Reshaping an antibody against FlhA

The target is the flagellar biosynthesis protein FlhA from Paracoccus alkanivorans, possibly just one domain of it: MEALQLHPAWEAEFVKSDGETGRGGGGAITPALSGKLTEAVRKALAENLSSRVVILAPDHRRRMIRAVLASNGIATPVIGLEEVDTSADLHLAGTVQAA

The starting design is an antibody Fv: VH: EVKLLESGGGLVQPGGSQKLSCAASGFTFSDYWMSWVRQAPGKGLEWIGEIKPDGSTTNYTPSLKDKFIISRDNAKNTLYLQMSKVRSEDTALYYCARNYGRSLDYWGQGTTLTVSS VL: DIVMTQAAFSNPVTLGTSASISCRSSKSFVGLIAKMALYWYLQKPGQSPQLLIYQGSILYSGVPDRFSSSGSGTDFTLRISRVEAEDVGVYYCAQSVQKPPTFGGGTKLEIK

Predicted complex (target, then binder):
Amino acid sequence: MEALQLHPAWEAEFVKSDGETGRGGGGAITPALSGKLTEAVRKALAENLSSRVVILAPDHRRRMIRAVLASNGIATPVIGLEEVDTSADLHLAGTVQAA
Amino acid sequence: EVKLLESGGGLVQPGGSQKLSCAASGFTFSDYWMSWVRQAPGKGLEWIGEIKPDGSTTNYTPSLKDKFIISRDNAKNTLYLQMSKVRSEDTALYYCARNYGRSLDYWGQGTTLTVSS
Amino acid sequence: DIVMTQAAFSNPVTLGTSASISCRSSKSFVGLIAKMALYWYLQKPGQSPQLLIYQGSILYSGVPDRFSSSGSGTDFTLRISRVEAEDVGVYYCAQSVQKPPTFGGGTKLEIK
Repeated sequence: MEALQLHPAWEAEFVKSDGETGRGGGGAITPALSGKLTEAVRKALAENLSSRVVILAPDHRRRMIRAVLASNGIATPVIGLEEVDTSADLHLAGTVQAA
Repeated sequence: EVKLLESGGGLVQPGGSQKLSCAASGFTFSDYWMSWVRQAPGKGLEWIGEIKPDGSTTNYTPSLKDKFIISRDNAKNTLYLQMSKVRSEDTALYYCARNYGRSLDYWGQGTTLTVSS
Repeated sequence: DIVMTQAAFSNPVTLGTSASISCRSSKSFVGLIAKMALYWYLQKPGQSPQLLIYQGSILYSGVPDRFSSSGSGTDFTLRISRVEAEDVGVYYCAQSVQKPPTFGGGTKLEIK
């Protein structure tokens, strides 16, 4: 199974989009950032032709990322880094770049 | 502006119980796994355990499992560490920390527990 | 539990030169998880630990690029180019591949 790592630089983008001090902002992202994330994921998927690909992200962003991808027709699973099993056979295939 | 503030330390007799608190602000507390780590005087860091965002799962260092209970109150943005039957080797600075993936990216200043001999 | 081993002191270095801090694990890590297993923390005198490097080699936000990490299997190294006075403190490696997460004993950076 192949994994695409969400580049850590995305967290700064998500925090900026939260629009507040990180308290009670709800975790929703702006339509512009949603588009940027969707395009970055599509690019990373296009560069990896494996039929079994997952996205690794911090758990606190997992649901938002999954929702954005789902609303844009991307079925790729998103797995929280905190819950990755050491017995899992995952290979890093690429990175979802923020730039 | 992520802030973690531990409290509830102090002097405790051997065999006693203590409950430490960690007040969180500057982030959505209920979205994060949280951890406790301690540091005995002049010693290194020892991971105590962690708790899932919804409180449903806790994990502990096995040798500490029956001694510590981690809980959280998401309505109060507060993490807790309940200790029982403390011994002199439990004397340490106790840190609250926020999980970022499998790392700890923000740490409080710690609260000191001293177990008198 | 996985034991992470560090020497208590680094080789002393002159300001502006490079330093290396070694870390060994009691168990070899393999696969994707192994590349994401290692973490480095700095505890400056009188301060709480701060995250430097996570997921093996990625610099945490705000950490200067003169810090880098390398290694695999059981042997890992934190390198600091152009050591500055503010780099003084105790460096901890940590693994979070296998529960419980464990820290090394810490290596004090010495400047001469």

The heavy chain starts out against target residues E11, P58, H60 and the stretch from L81 to V84. The light chain covers Q5, P8, L56, V84, T86 and L90 to L92. Numbering is sequential along each chain, and antibody residues are marked heavy or light. All structures and binding effects here are computed rather than measured, so they may be mistaken. Each variant is built on the best design so far, the baseline, and compared with it.

1. What do light I33→M and K35→L do? Both lie in CDR-L1, where I33 rests on target V84 and T86 and K35 has no lasting contact. Result: The variant ranks higher and becomes the baseline. M33 only grazes T86, but L35 packs against target Q5 and L92, and heavy T28 gains a hydrogen bond to the target's G24 backbone. Trading an idle charge for nonpolar contact may help, though the two changes cannot be separated.

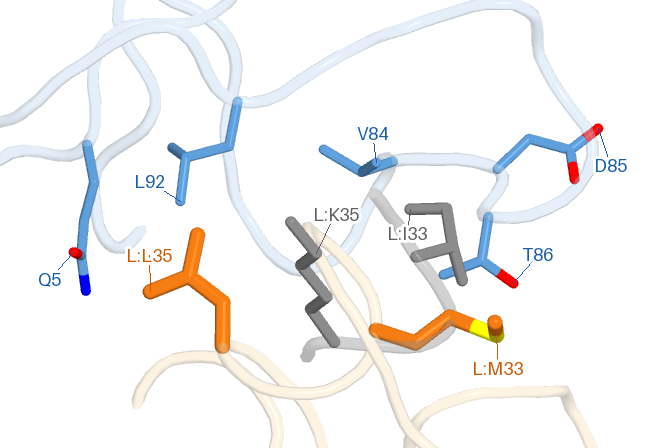
Light I33→M and K35→L near Q5, V84, T86 and L92, with old side chains gray, new ones orange and target residues blue. These views use one predicted model apiece and draw its polar contacts as dashes; the text follows the consensus of the predictions, so the two can differ.

2. How about heavy Y32→M with light L32→D? The CDR-H1 tyrosine packs against target H60, and the leucine against L90. Result: This is a poorer predicted binder. Heavy M32 still meets H60, light D32 lies against target L92 instead of L90, and heavy T28 loses its hydrogen bond. Either change could be responsible.

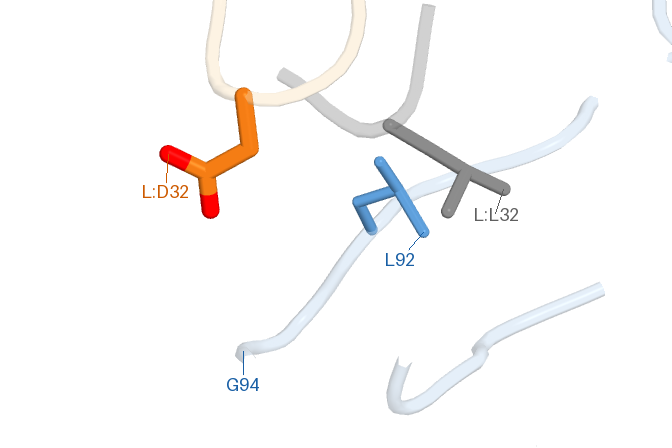
Light L32→D near target L92 and G94, with the old binder laid onto the new pose.

3. What does heavy Y32→M do alone? Again, the ring being replaced rests on target H60. Result: It ranks lower. Methionine keeps that contact, and the light chain even adds some. A flat aromatic ring probably suits the histidine better than a flexible chain does.

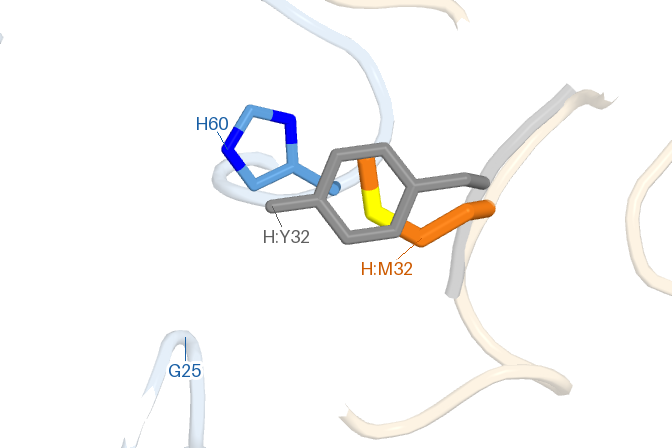
Heavy Y32→M beside target G25 and H60.

4. What if CDR-H1 takes heavy T28→V, D31→N and Y32→L together? T28 and D31 hydrogen-bond to the target backbone at G24 and G26, respectively, while Y32 lies on H60. Result: The variant ranks far worse. No reliable binding pose emerges, so there are no new contacts to read. Removing a hydroxyl, a charge and a ring at once may leave the loop with too little grip.

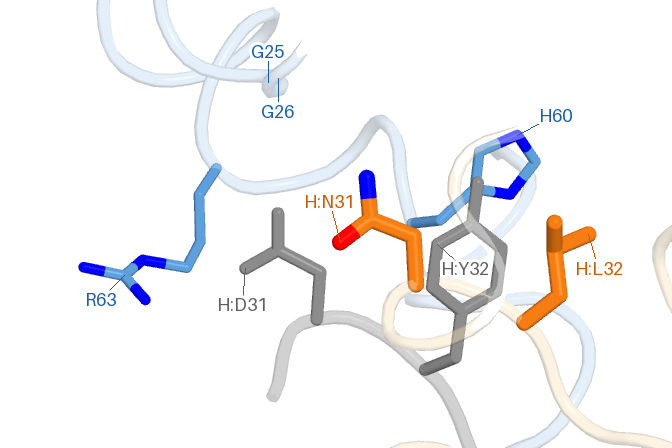
Heavy D31→N and Y32→L with target G25, G26, H60 and R63.

5. How do heavy G101→L and light V97→I fare? G101, in CDR-H3, makes a backbone hydrogen bond to target E82. V97, in CDR-L3, packs on T86 and bonds to it through the backbone. Result: The pair is predicted to destabilize the complex. L101 reaches target P58 and L81 without the E82 bond, and I97 keeps valine's contacts. Heavy E50 now sits near target E82, and heavy K52 near R62, so repulsion between like charges may outweigh the added packing.

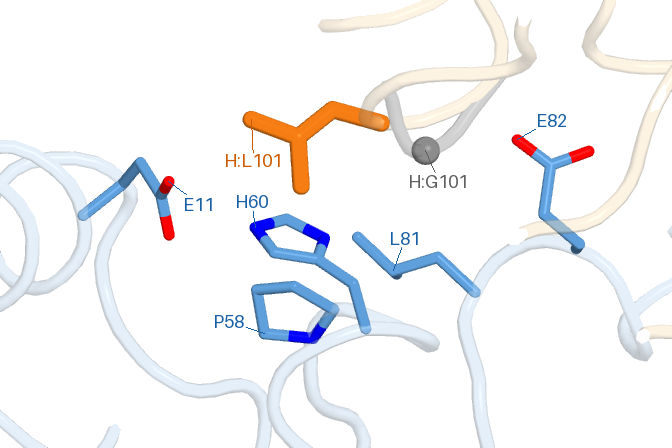
Heavy G101→L among target E11, P58, H60, L81 and E82.

6. What comes of heavy P53→G with light M33→L? P53, in CDR-H2, just brushes target D59, and M33 does the same to T86. Result: The ranking is essentially unchanged, and the baseline stays. G53 has no stable contact, L33 packs on T86, and heavy K52 approaches the like-charged target R62. Small gains and losses may cancel.

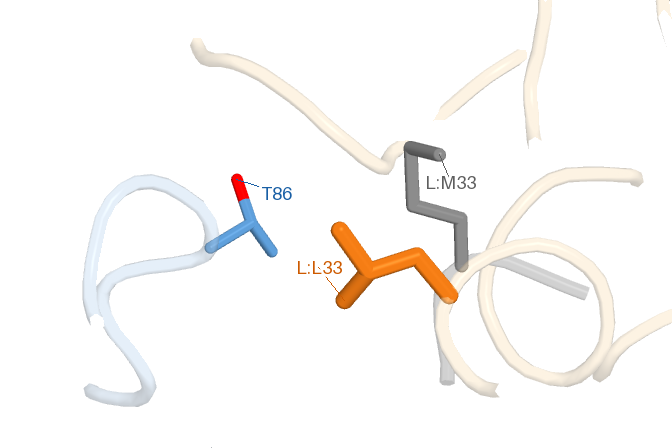
Light M33→L next to target T86.

7. What about heavy T58→I and G101→L with light L32→D? T58, in CDR-H2, makes no regular contact, G101 has its backbone bond to target E82, and L32 packs on L90. Result: This is a better predicted binder, and all three changes carry forward. L101 packs against target P8, P58 and L81, this time keeping the E82 bond. D32 lies against H91 and L92 and hydrogen-bonds to the L92 backbone. I58 stays out of contact, while heavy T28 and W33 lose contacts. Filling a nonpolar patch while adding a polar anchor is a plausible explanation. Yet L101 and D32 each appeared in a lower-ranked variant, so context seems to matter, and no single change earns the credit.

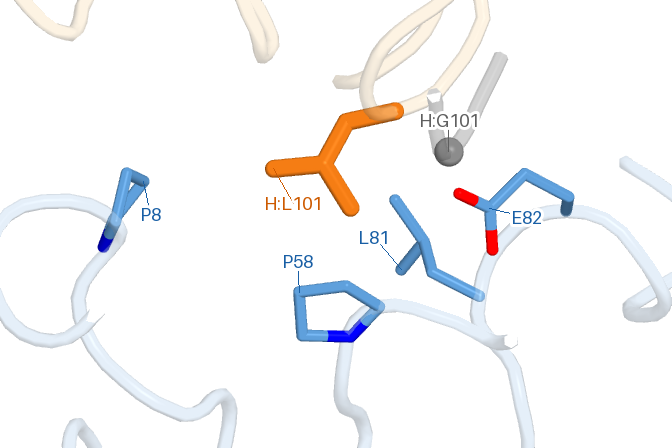
Heavy G101→L with target P8, P58, L81 and E82.

8. What does light V97→R do? The valine holds target T86 through a backbone hydrogen bond. Result: The ranking falls sharply. R97 retains the bond, but light A34 loses its own backbone bond to T86, and light M33 leaves target V84. The long, charged side chain may unsettle nearby CDR-L1, a cost that a new salt bridge from heavy K52 to target E83 apparently cannot repay.

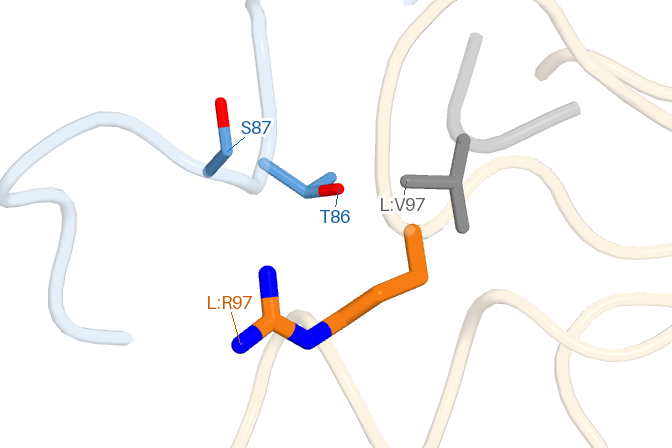
Light V97→R beside target T86 and S87.

9. And next door, light S96→Q? This serine makes only glancing contact with target T86. Result: The variant is a much poorer predicted binder. Glutamine touches T86 just as lightly, so the contacts do not explain the drop. Perhaps CDR-L3 needs a small residue here to hold its shape.

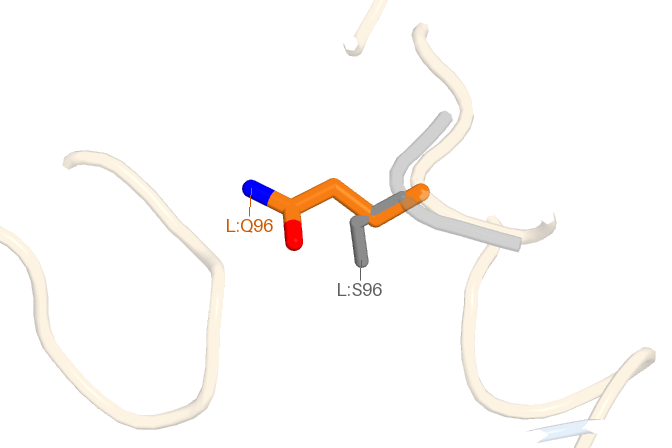
Light S96→Q, with no target residue close enough to draw.

10. What happens with heavy L101→I and light I58→W? L101 packs on target P8, P58 and L81 and bonds to E82 through its backbone. Light I58, in CDR-L2, also touches P8. Result: The variant ranks worse. W58 spreads across target Q5, H7 and P8, while I101 keeps everything except P8. Isoleucine's earlier branch may fit the patch less well, or the tryptophan may be too bulky.

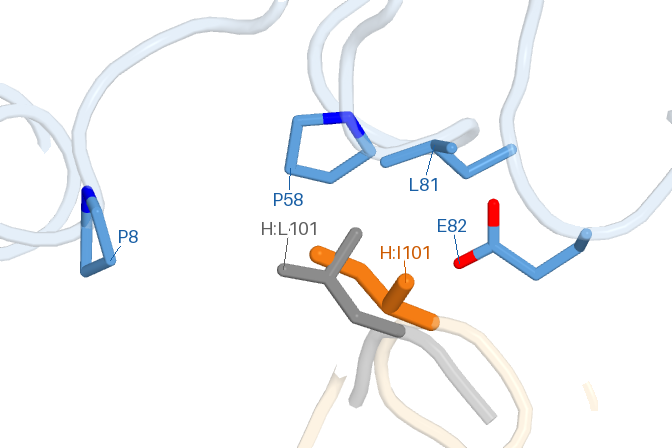
Heavy L101→I with target P8, P58, L81 and E82.

11. How do heavy D31→E and Y32→T behave alongside light V30→S? D31 and Y32 both pack on target H60, with Y32 also hydrogen-bonding to it, and V30 skims T86. Result: The design ranks far lower, and the prediction cannot place it confidently on the target. Losing the tyrosine is one suspect, given variant 3, but the other changes could contribute.

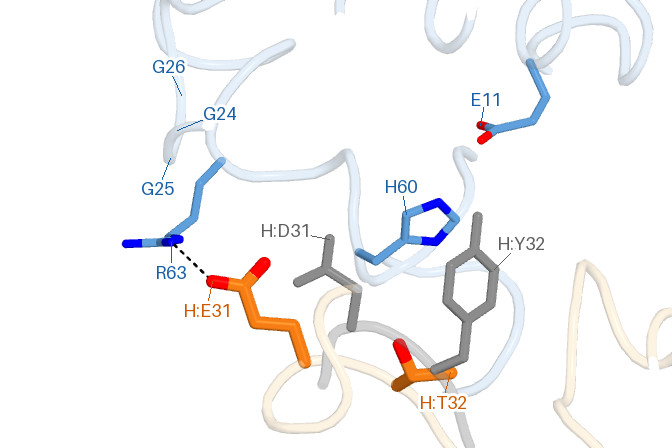
Heavy D31→E and Y32→T near target E11, G24 to G26, H60 and R63.

12. What follows from heavy Y32→V with light M33→F? Y32 packs against and bonds to target H60, and M33 now nestles among L56, V84, T86 and L90. Result: These changes are predicted to destabilize the complex greatly. F33 keeps all four neighbours, but V32 has no steady hold on the target. Light A34 also loses its T86 bond, and heavy E50 nears the like-charged target E82. Valine is probably too short to replace the ring, and phenylalanine may disturb its own loop.

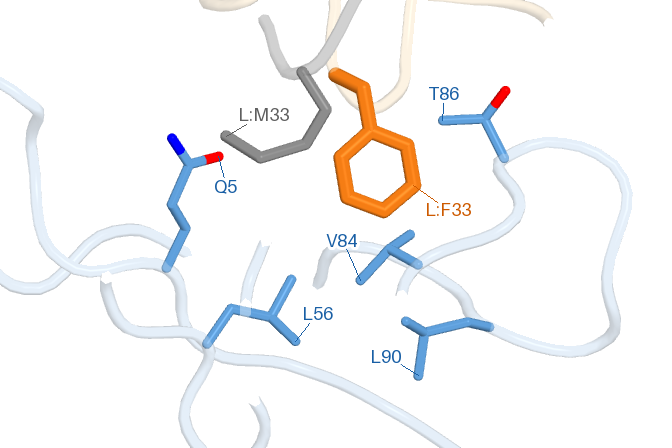
Light M33→F among target Q5, L56, V84, T86 and L90, with the old binder laid onto the new pose.

13. What about heavy D31→Y and R102→G with light Y54→H? D31 touches target H60. R102, in CDR-H3, hydrogen-bonds to the backbone of L81 and V84 and packs on E82. Y54, a framework residue, rests on P8. Result: The combination ranks far worse and yields no trustworthy pose. Glycine cannot supply arginine's side-chain bonds, which is a likely cost, though that change is not tested alone.

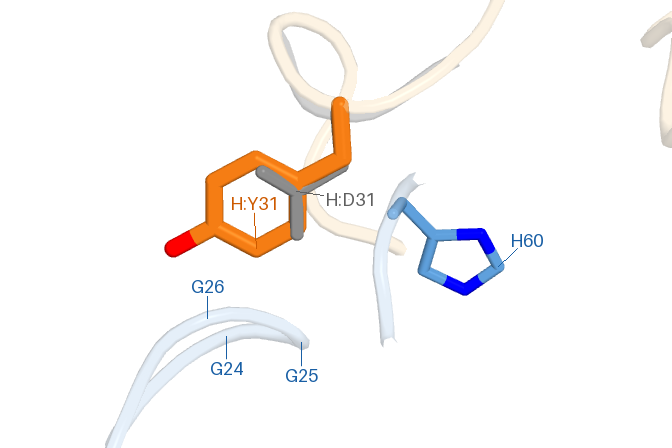
Heavy D31→Y near target G24 to G26 and H60, with the variant laid onto the earlier design's pose.

14. What does light Y54→L do by itself? The tyrosine's partner is target P8. Result: The variant ranks better and takes over as the baseline. Leucine still packs on P8, while heavy Y100 loses contact with target H60. The contacts offer no clear reason for the gain, though a compact, nonpolar side chain may sit more comfortably against the proline.

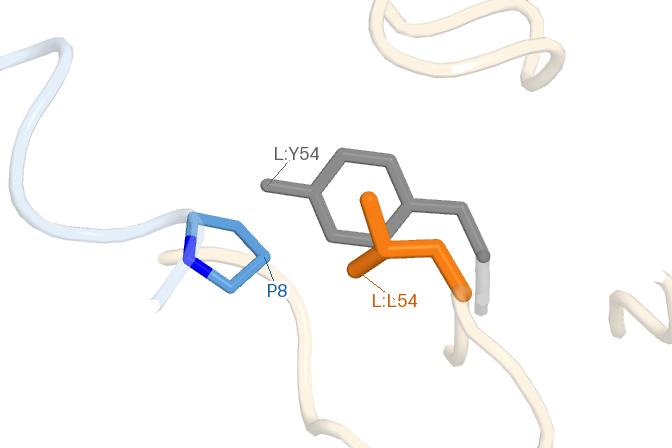
Light Y54→L against target P8.

15. What do light D32→R, M33→I and V97→T do together? D32 packs against and hydrogen-bonds to target H91 and L92. M33 contacts L56, V84, T86 and L90, and V97 has its backbone bond to T86. Result: The variant ranks lower. The pose shifts, leaving R32 faintly touching T86 and A88, and I33 faintly touching Q5 and L92. T97 packs on T86 without the bond, and heavy D31, Y32 and Y100 each lose a hydrogen bond. Weakening the CDR-L1 anchor may let the whole antibody slide.

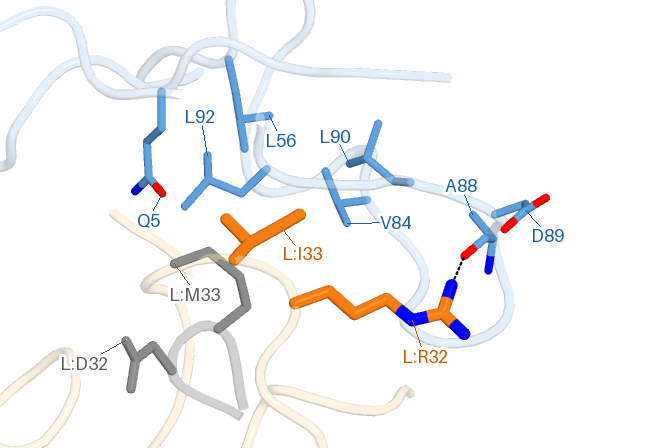
Light M33→I and D32→R near target L56, V84, A88, L90 and L92, with the old binder laid onto the new pose.

The best design overall is variant 14, which carries heavy T58→I and G101→L and light L32→D, I33→M, K35→L and Y54→L. It ranks far higher than the start, and its interface is predicted with confidence.

Its sequences are: VH: EVKLLESGGGLVQPGGSQKLSCAASGFTFSDYWMSWVRQAPGKGLEWIGEIKPDGSTINYTPSLKDKFIISRDNAKNTLYLQMSKVRSEDTALYYCARNYLRSLDYWGQGTTLTVSS VL: DIVMTQAAFSNPVTLGTSASISCRSSKSFVGDMALMALYWYLQKPGQSPQLLILQGSILYSGVPDRFSSSGSGTDFTLRISRVEAEDVGVYYCAQSVQKPPTFGGGTKLEIK

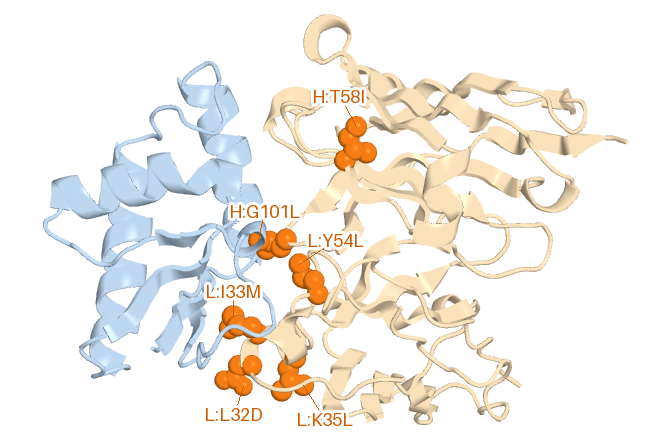
The final complex, with the target pale blue, the binder pale orange and side chains that differ from the start as orange spheres.

So what does this target want? On the heavy chain, the predictions favor tyrosine at 32, packed on target H60 and bonded to E11, with D31 beside it bonding to the G25 backbone. In CDR-H3, they favor Y100 against P8, E11 and P58, leucine at 101 over P8, P58 and L81, and arginine at 102 bonding to the backbone of L81 and V84.

On the light chain, the favored design has aspartate at 32 for target H91 and L92, and flexible, nonpolar methionine at 33 among L56, V84, T86 and L90. A34 and V97 hold T86 through backbone bonds, M36 covers Q5 and L92, and aliphatic side chains at 54 and 58 meet P8.

Of these preferences, heavy Y32 and light L54 and V97 have support from single changes, while the rest come from combinations or modelled contacts. The predictions argue against giving up the heavy Y32 ring, putting long side chains at light 96 or 97, and bringing like charges near target E82 or R62.